# Side-chain replacements in a minibinder against an ABM domain-containing protein

The target is an ABM domain-containing protein from Saccharomonospora viridis.

Target sequence: MEIRAIAEMRIKPGVEIATVVECARQISSRAEEQDSATIAHNYYVDANRRLLVAHEHYEDSEAMIAHLNNMDPDVTQTLMSSVEVLSMRIFGKVSDELREMLTDFGSPSSSISSVGFTRR

Starting binder: SEDARILSKMVNKGDPASKGFALLFLRQKQRKAKEKIEEKNPSSSVKEKFKEYIELLKEFKKTPLEDEKKTAEKIAKVLEEIKKELSQ

Folding the sequences together gives this model.
């Protein structure tokens, strides 16, 4: 089952929005180049609210695990120091391995898609 | 040490997401160190430090967010010792 994730972040006062956007661009570009089973890794910015939202889409739990294990720790640390995490939500059937890994992140809520479609 | 700086910043942030990324970072270093140990077959001292690193990661995962700094400092020290000996 495909996995989707939404992470909402507030950009800290005094942090240049351009700095945060560059971290997001680097994370997205690395995933595009190296994480072949990551379907999408997009960031959306609302400058007026200083809100950064990540929309992530993976082929399955193994794809998300691979993406997490391949992230650049320096870029990730820079992003994390620049934002306050407001929420992390995971959608889809999370494997036991991914669930165990997510306990490290405070066990964000997970859901299985019940209805809907994706046009391709 | 760059690794110690990265870990310290993640731990000082002190939220669940940052701990998750700290653990990912430390497991990434574990995998890299394991590969080099298998390749170089270094002294027993390095192998003992690697075992200590693994146990500290287990402790770190179980440590409450407010108490993490001491364990993280121990981990960073052991990691630097392993890296120094493996670069020789």
């Amino acid at each position: 089952m495909e996995i989707r994730a939404i992470a909402e972040m507030r950009i800290k006062p005094g942090v240049e929005i351009a700095t945060v956007v560059e971290c997001a661009r680097q994370i997205s570009s690395r995933a595009e180049e190296q994480d072949s089973a990551t379907i999408a890794h997009n960031y959306y910015v609302d400058a007026n609210r200083r809100l950064l939202v990540a929309h992530e889409h993976y082929e399955d739990s193994e794809a998300m695990i691979a993406h997490l294990n391949n992230m650049d720790p320096d870029v990730t640390q820079t992003l994390m120091s620049s934002v306050e995490v407001l929420s992390m939500r995971i959608f889809g059937k999370v494997s036991d391995e991914l669930r165990e890994m997510l306990t490290d992140f405070g066990s964000p809520s997970s859901s299985i898609s019940s209805v809907g479609f994706t046009r391709r | 040490s760059e690794d110690a700086r990265i870990l310290s910043k993640m731990v000082n942030k002190g939220d669940p997401a940052s701990k998750g990324f700290a653990l990912l970072f430390l497991r990434q270093k574990q995998r890299k160190a394991k590969e080099k140990i298998e390749e170089k077959n270094p002294s027993s001292s390095v192998k003992e430090k690697f075992k200590e690193y693994i146990e500290l990661l287990k402790e770190f995962k179980k440590t409450p967010l407010e108490d993490e700094k001491k364990t993280a400092e121990k981990i960073a020290k052991v990691l630097e010792e392993i890296k120094k000996e493996l670069s020789q």

Every structure and binding verdict here comes from computed predictions, not measurements.

## Helix 3 and the target's acidic patch

The first candidate is Lys61Ser, in binder helix 3, where the lysine forms salt bridges with target Glu100 and Asp104. Probably, this leaves the binder holding the target far less tightly. Serine manages a hydrogen bond to Asp104, but a short, neutral side chain seems a poor substitute for a charge that reaches both carboxylates. The starting design remains the baseline.

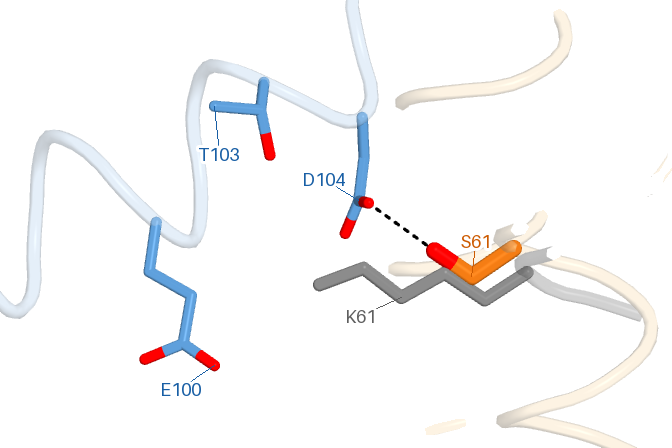
Lys61Ser with target Glu100, Thr103 and Asp104, the old side chain in gray, the new in orange and target residues in blue. The close-ups each come from a single predicted structure, whose polar contacts are dashed; only those that persist from model to model count as bonds in the text.

## Helix 1 opposite Asp74

Glu2Asp shortens a helix 1 side chain that sits near the like charge of target Asp74. Predicted binding comes out about level with the baseline, which stays. Aspartate has no steady target contact, so it may ease the repulsion without adding any attraction.

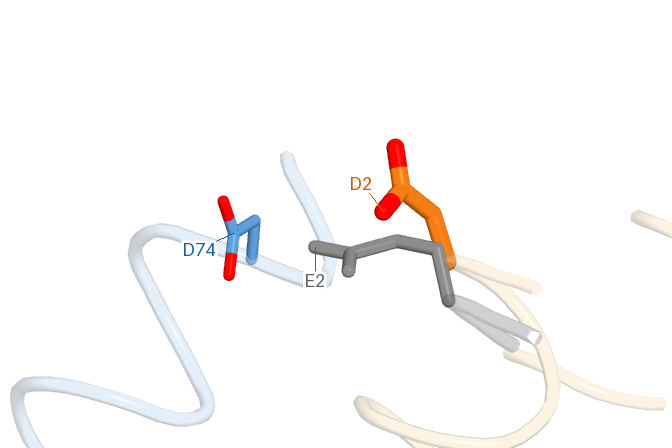
Glu2Asp with target Asp74.

Next is Ile6Val, a turn further on, where isoleucine rests against target Asp74. The predicted effect is a much looser hold. Valine, one carbon smaller, only grazes Asp74, suggesting that this position needs isoleucine's reach. Ile6 stays.

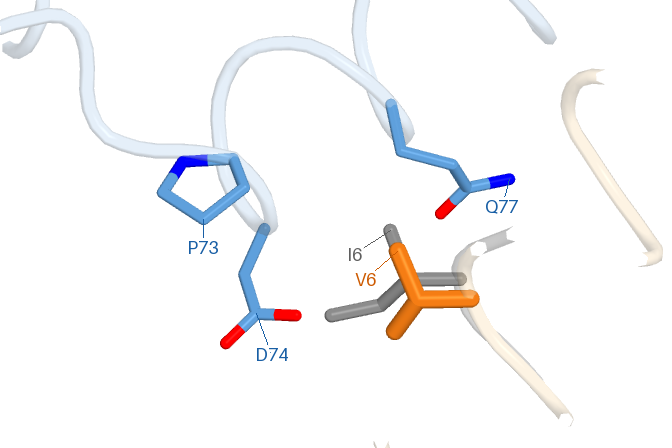
Ile6Val with target Pro73, Asp74 and Gln77.

Glu2Lys reverses the charge of the glutamate near target Asp74. This form of the binder is predicted to grip more tightly. Lysine lies against Asp74 and forms a salt bridge with it, so repulsion has plausibly become attraction. This candidate becomes the baseline.

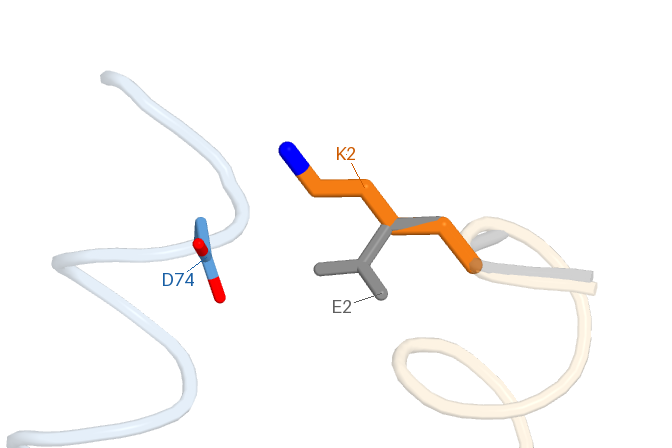
Glu2Lys with target Asp74.

## Helix 2 and the Gln77 flank

Leu24Asp replaces a helix 2 leucine nestled among target Leu68, Met101 and Phe105. It probably leaves the binder far more weakly bound. Aspartate keeps only the Leu68 contact, and the likely problem is the cost of stripping water from a charge in hydrophobic surroundings. The baseline keeps Leu24.

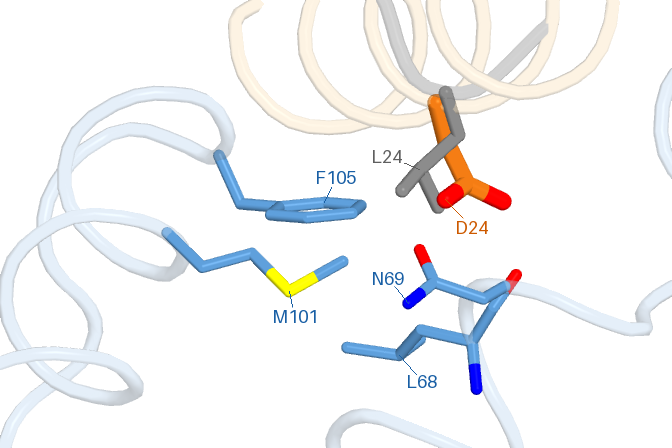
Leu24Asp with target Leu68, Asn69, Met101 and Phe105.

Pro16Arg sits at the start of helix 2, where proline just brushes target Asp104, Phe105 and Gly106. The computed result is a gain over the baseline. Arginine hydrogen bonds to the backbone of target Thr103 and leans on Gly106. That extra reach probably explains the gain, which comes even though binder Lys2 loses its salt bridge. Arg16 is carried forward.

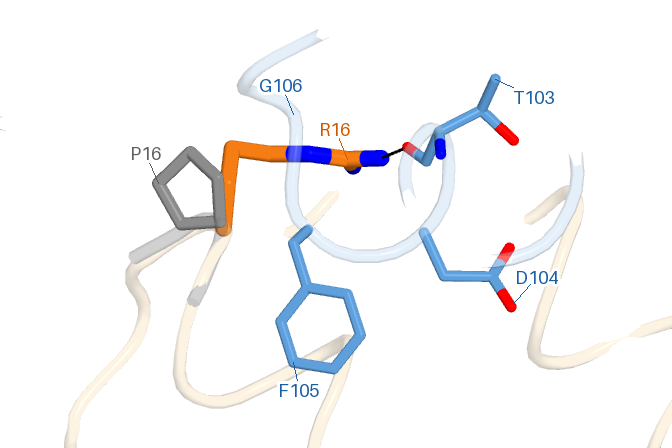
Pro16Arg with target Thr103, Asp104, Phe105 and Gly106.

Lys9Glu flips the charge of a helix 1 residue lying against target Gln77. The modelled hold is neither tighter nor looser. Glutamate touches Gln77 too, and this neutral partner apparently cares little about the sign of the charge. The baseline is unchanged.

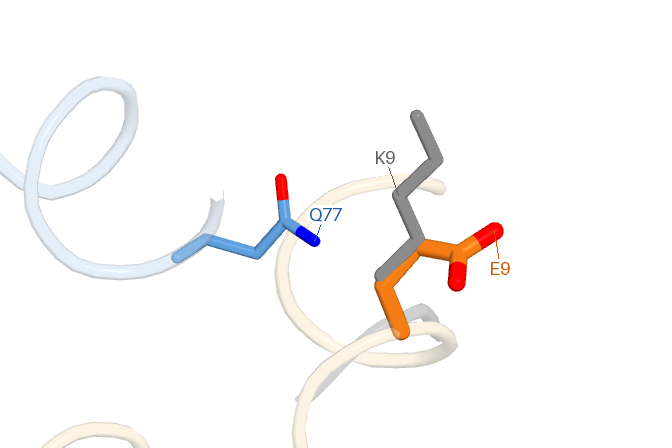
Lys9Glu with target Gln77.

Lys19Ile alters a helix 2 residue in only glancing contact with target Asp104. This form is predicted to grip far less tightly and is dropped. Isoleucine is just as peripheral. Elsewhere, binder Leu24 loses target Met101 and binder Lys61 loses its bridge to Glu100, though helix 1 gains contacts. The lysine may supply longer-range attraction to the acidic patch.

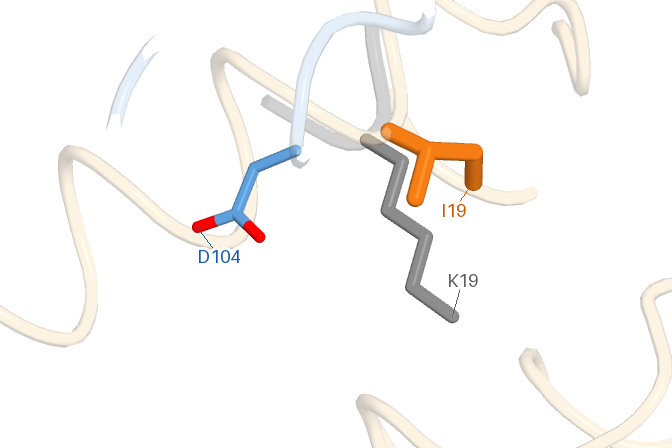
Lys19Ile with target Asp104.

Phe25Ala removes a helix 2 ring that rests on target Pro73. Binding probably becomes much weaker, so Phe25 stays. Alanine touches Pro73 and Gln77, while binder Ile6 shifts from Pro73 and Asp74 to Gln77. Aromatic rings stack well on proline, and losing that broad face may let the interface settle differently.

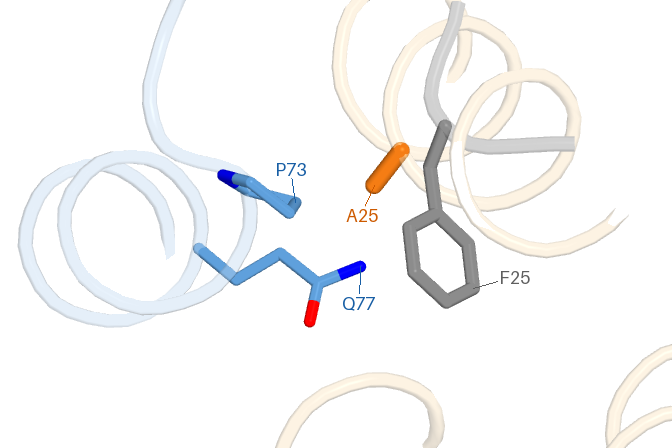
Phe25Ala with target Pro73 and Gln77.

## Across the face of helices 1 and 2

One candidate combines Ile6Phe with Arg31Asn. In the baseline, Ile6 contacts target Pro73 and Asp74, and helix 2's Arg31 skims target Asn69. The prediction is a loss relative to the baseline, and neither replacement is kept. Phe6 meets Pro73 and Gln77 instead of Asp74, while Asn31 has no steady partner. Either a misfitting ring or the shorter reach at 31 could be responsible.

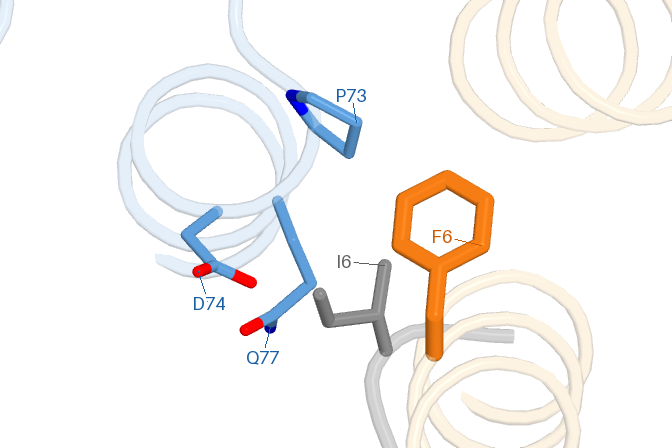
Ile6Phe, from the pair with Arg31Asn, with target Pro73, Asp74 and Gln77.

Another pairs Lys9Gly with Ala33Phe. Lys9 lies against target Gln77, whereas Ala33, in helix 2, has no steady target contact. The predicted hold is tighter, and both replacements enter the baseline. Gly9 hardly reaches Gln77 and Phe33 makes no lasting contact, but binder Lys2 regains its Asp74 salt bridge and binder Met10 picks up target Thr76. Helix 1 may seat better, though neither replacement can be credited alone.

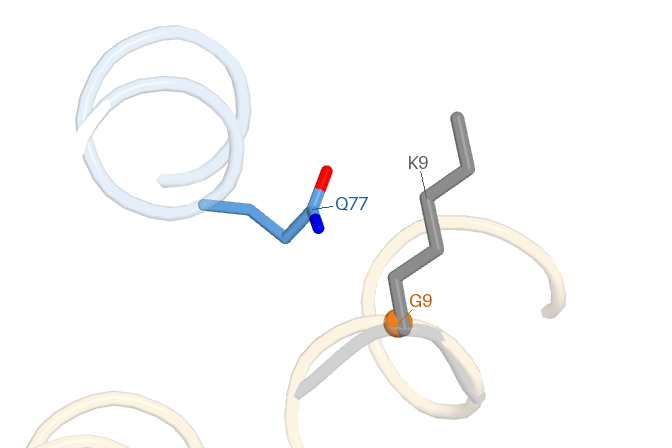
Lys9Gly, from the pair with Ala33Phe, with target Gln77.

Lys19Met puts a flexible, neutral chain in place of the lysine grazing target Asp104. This form is expected to grip less tightly, so Lys19 stays. Methionine also only grazes Asp104, and binder Arg5 gains a salt bridge to target Asp74. Direct contacts don't explain the loss, but both replacements at 19 remove a positive charge near an acidic surface.

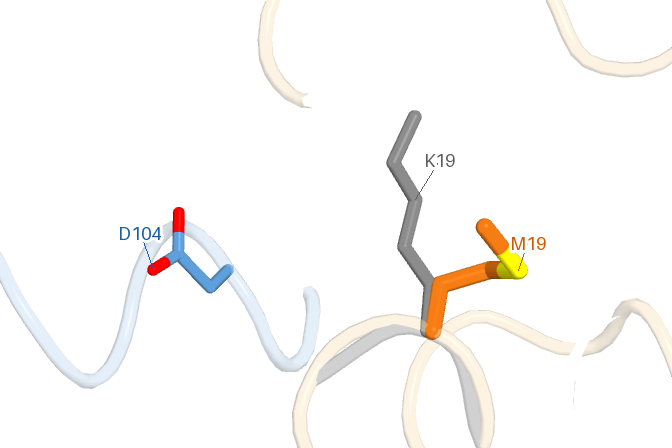
Lys19Met with target Asp104.

Leu24Val trims the side chain that contacts target Leu68, Met101 and Phe105. It probably leaves the binder holding on about as tightly as before. Valine retains only Phe105. Taken with the aspartate result, this suggests that being nonpolar matters more here than filling the whole space. The baseline keeps leucine.

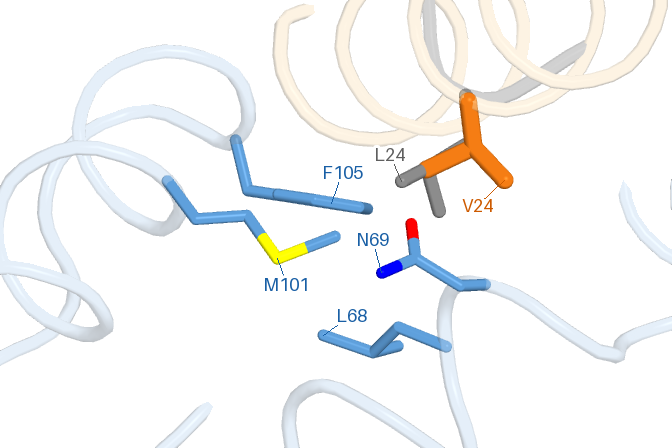
Leu24Val with target Leu68, Asn69, Met101 and Phe105.

Phe25Ile swaps the ring on target Pro73 for a branched aliphatic group. Computed binding shows a large loss, and the candidate is set aside. Isoleucine still touches Pro73, though binder Lys2 no longer lies against Asp74. Since alanine also fares badly, the site seems to want a flat aromatic face, beyond mere hydrophobicity.

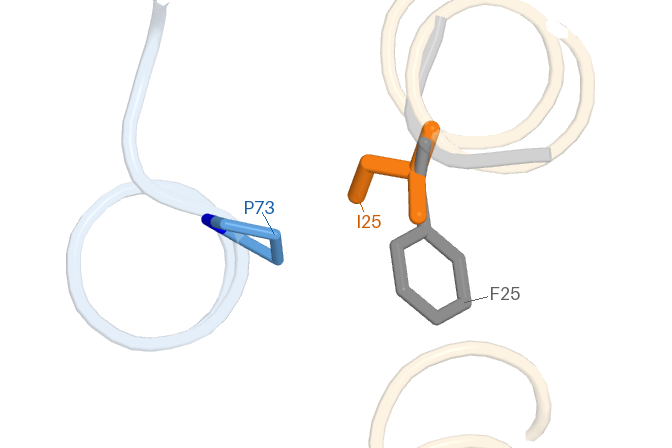
Phe25Ile with target Pro73.

Gly9Ile adds bulk where the baseline glycine scarcely meets target Gln77. The predicted effect is a looser hold, so Gly9 stays. Isoleucine does press against Gln77, but an added contact need not be a favorable one. A stiff, branched group may crowd this polar spot or hinder the seating of helix 1.

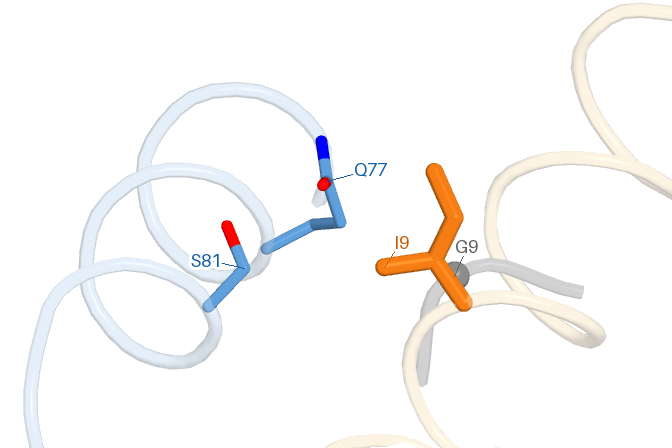
Gly9Ile with target Gln77 and Ser81.

## Around Met80 and Pro73

Lys13Asn and Phe21Trp come together. Lys13, in helix 1, hydrogen bonds to the backbone of target Met80 and Val83, while helix 2's Phe21 sits among target Met71, Thr76, Met80 and Phe105. This form is predicted to grip less tightly and is not kept. Asn13 loses those hydrogen bonds and touches Ser81, while Trp21 keeps the ring's partners and adds Leu68. The lost bonds are a plausible cause, but crowding by tryptophan cannot be excluded.

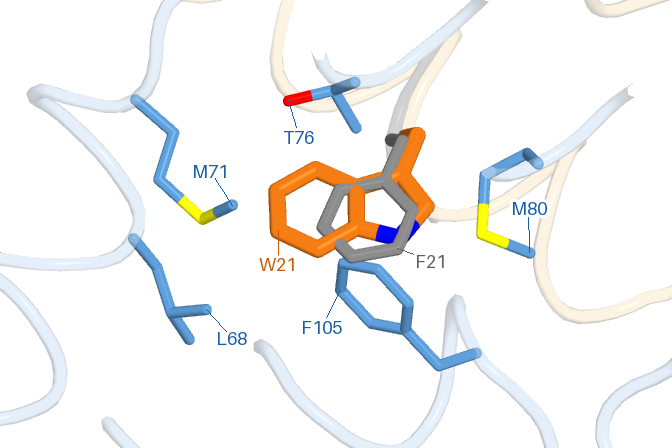
Phe21Trp, from the pair with Lys13Asn, with target Leu68, Met71, Thr76, Met80 and Phe105.

Ile6Ala cuts back the side chain resting on target Pro73 and Asp74. It probably leaves the binder far less tightly bound, so Ile6 stays. Alanine only skims Asp74 and Gln77, binder Met10 loses target Thr76, and binder Gln28 loses a hydrogen bond to the Met71 backbone. As with valine, a smaller side chain seems to leave helix 1 poorly supported.

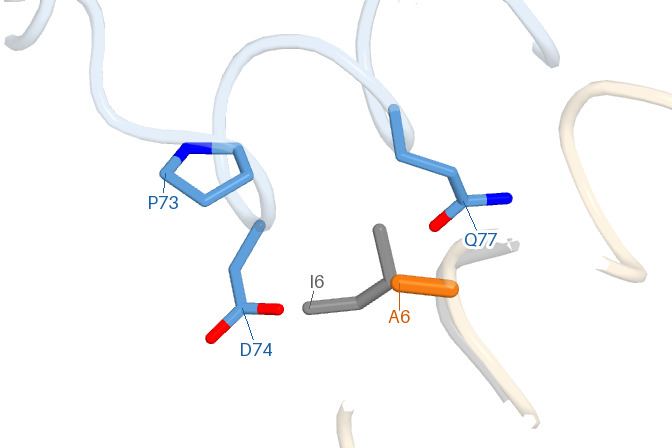
Ile6Ala with target Pro73, Asp74 and Gln77.

Phe21Tyr adds a hydroxyl to the ring among target Met71, Thr76, Met80 and Phe105. The predicted result is rough parity with the baseline, which stands. Tyrosine keeps the same partners, suggesting that the ring does the work and the hydroxyl is simply tolerated.

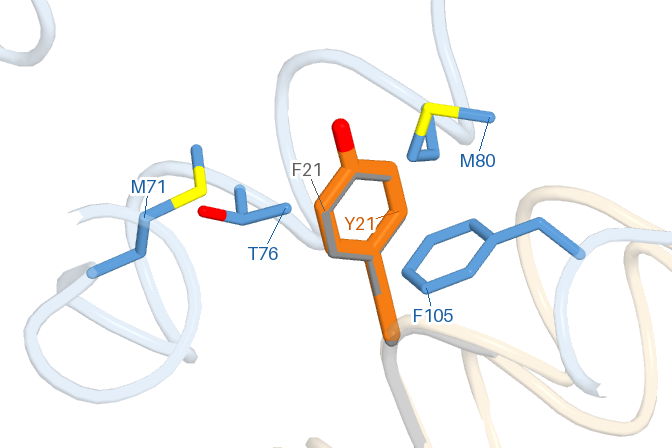
Phe21Tyr with target Met71, Thr76, Met80 and Phe105.

## What this target wants from a binder

The best design carries Glu2Lys, Lys9Gly, Pro16Arg and Ala33Phe. It is predicted to bind far better than the start, with a confidently modelled interface.

Final binder: SKDARILSGMVNKGDRASKGFALLFLRQKQRKFKEKIEEKNPSSSVKEKFKEYIELLKEFKKTPLEDEKKTAEKIAKVLEEIKKELSQ

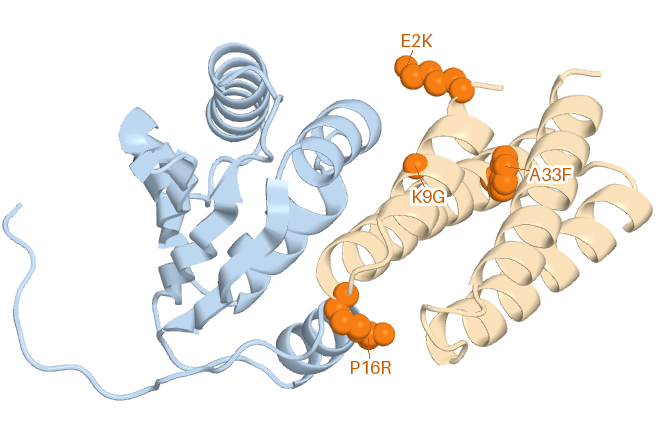
The final complex, with the target in pale blue, the binder in pale orange and side chains that differ from the start as orange spheres.

The predictions favor a nonpolar center built from binder helices 1 and 2. Position 21 takes phenylalanine or tyrosine against target Met71, Thr76, Met80 and Phe105, and position 24 takes leucine or valine beside Phe105. Around target Pro73 the fit is stricter, favoring phenylalanine at 25 and isoleucine at 6.

Around that center, they favor long, positive side chains on the binder: Lys2 opposite target Asp74, Lys61 bridging Glu100 and Asp104, Lys19 near Asp104, and Arg16 reaching the Thr103 backbone. The final model also has binder Gly20 and Arg27 engaging target Asp104, and binder Lys13, Gln28 and Arg31 hydrogen bonding to the target backbone, though none of these is varied on its own. Glycine at 9 is favored over isoleucine, but its gain over lysine is seen only alongside Phe33.

The modelled results argue against an acid at binder position 2 or 24, a smaller side chain at 6, losing the ring at 25, branched bulk at 9, and removing the positive charge at 19 or 61.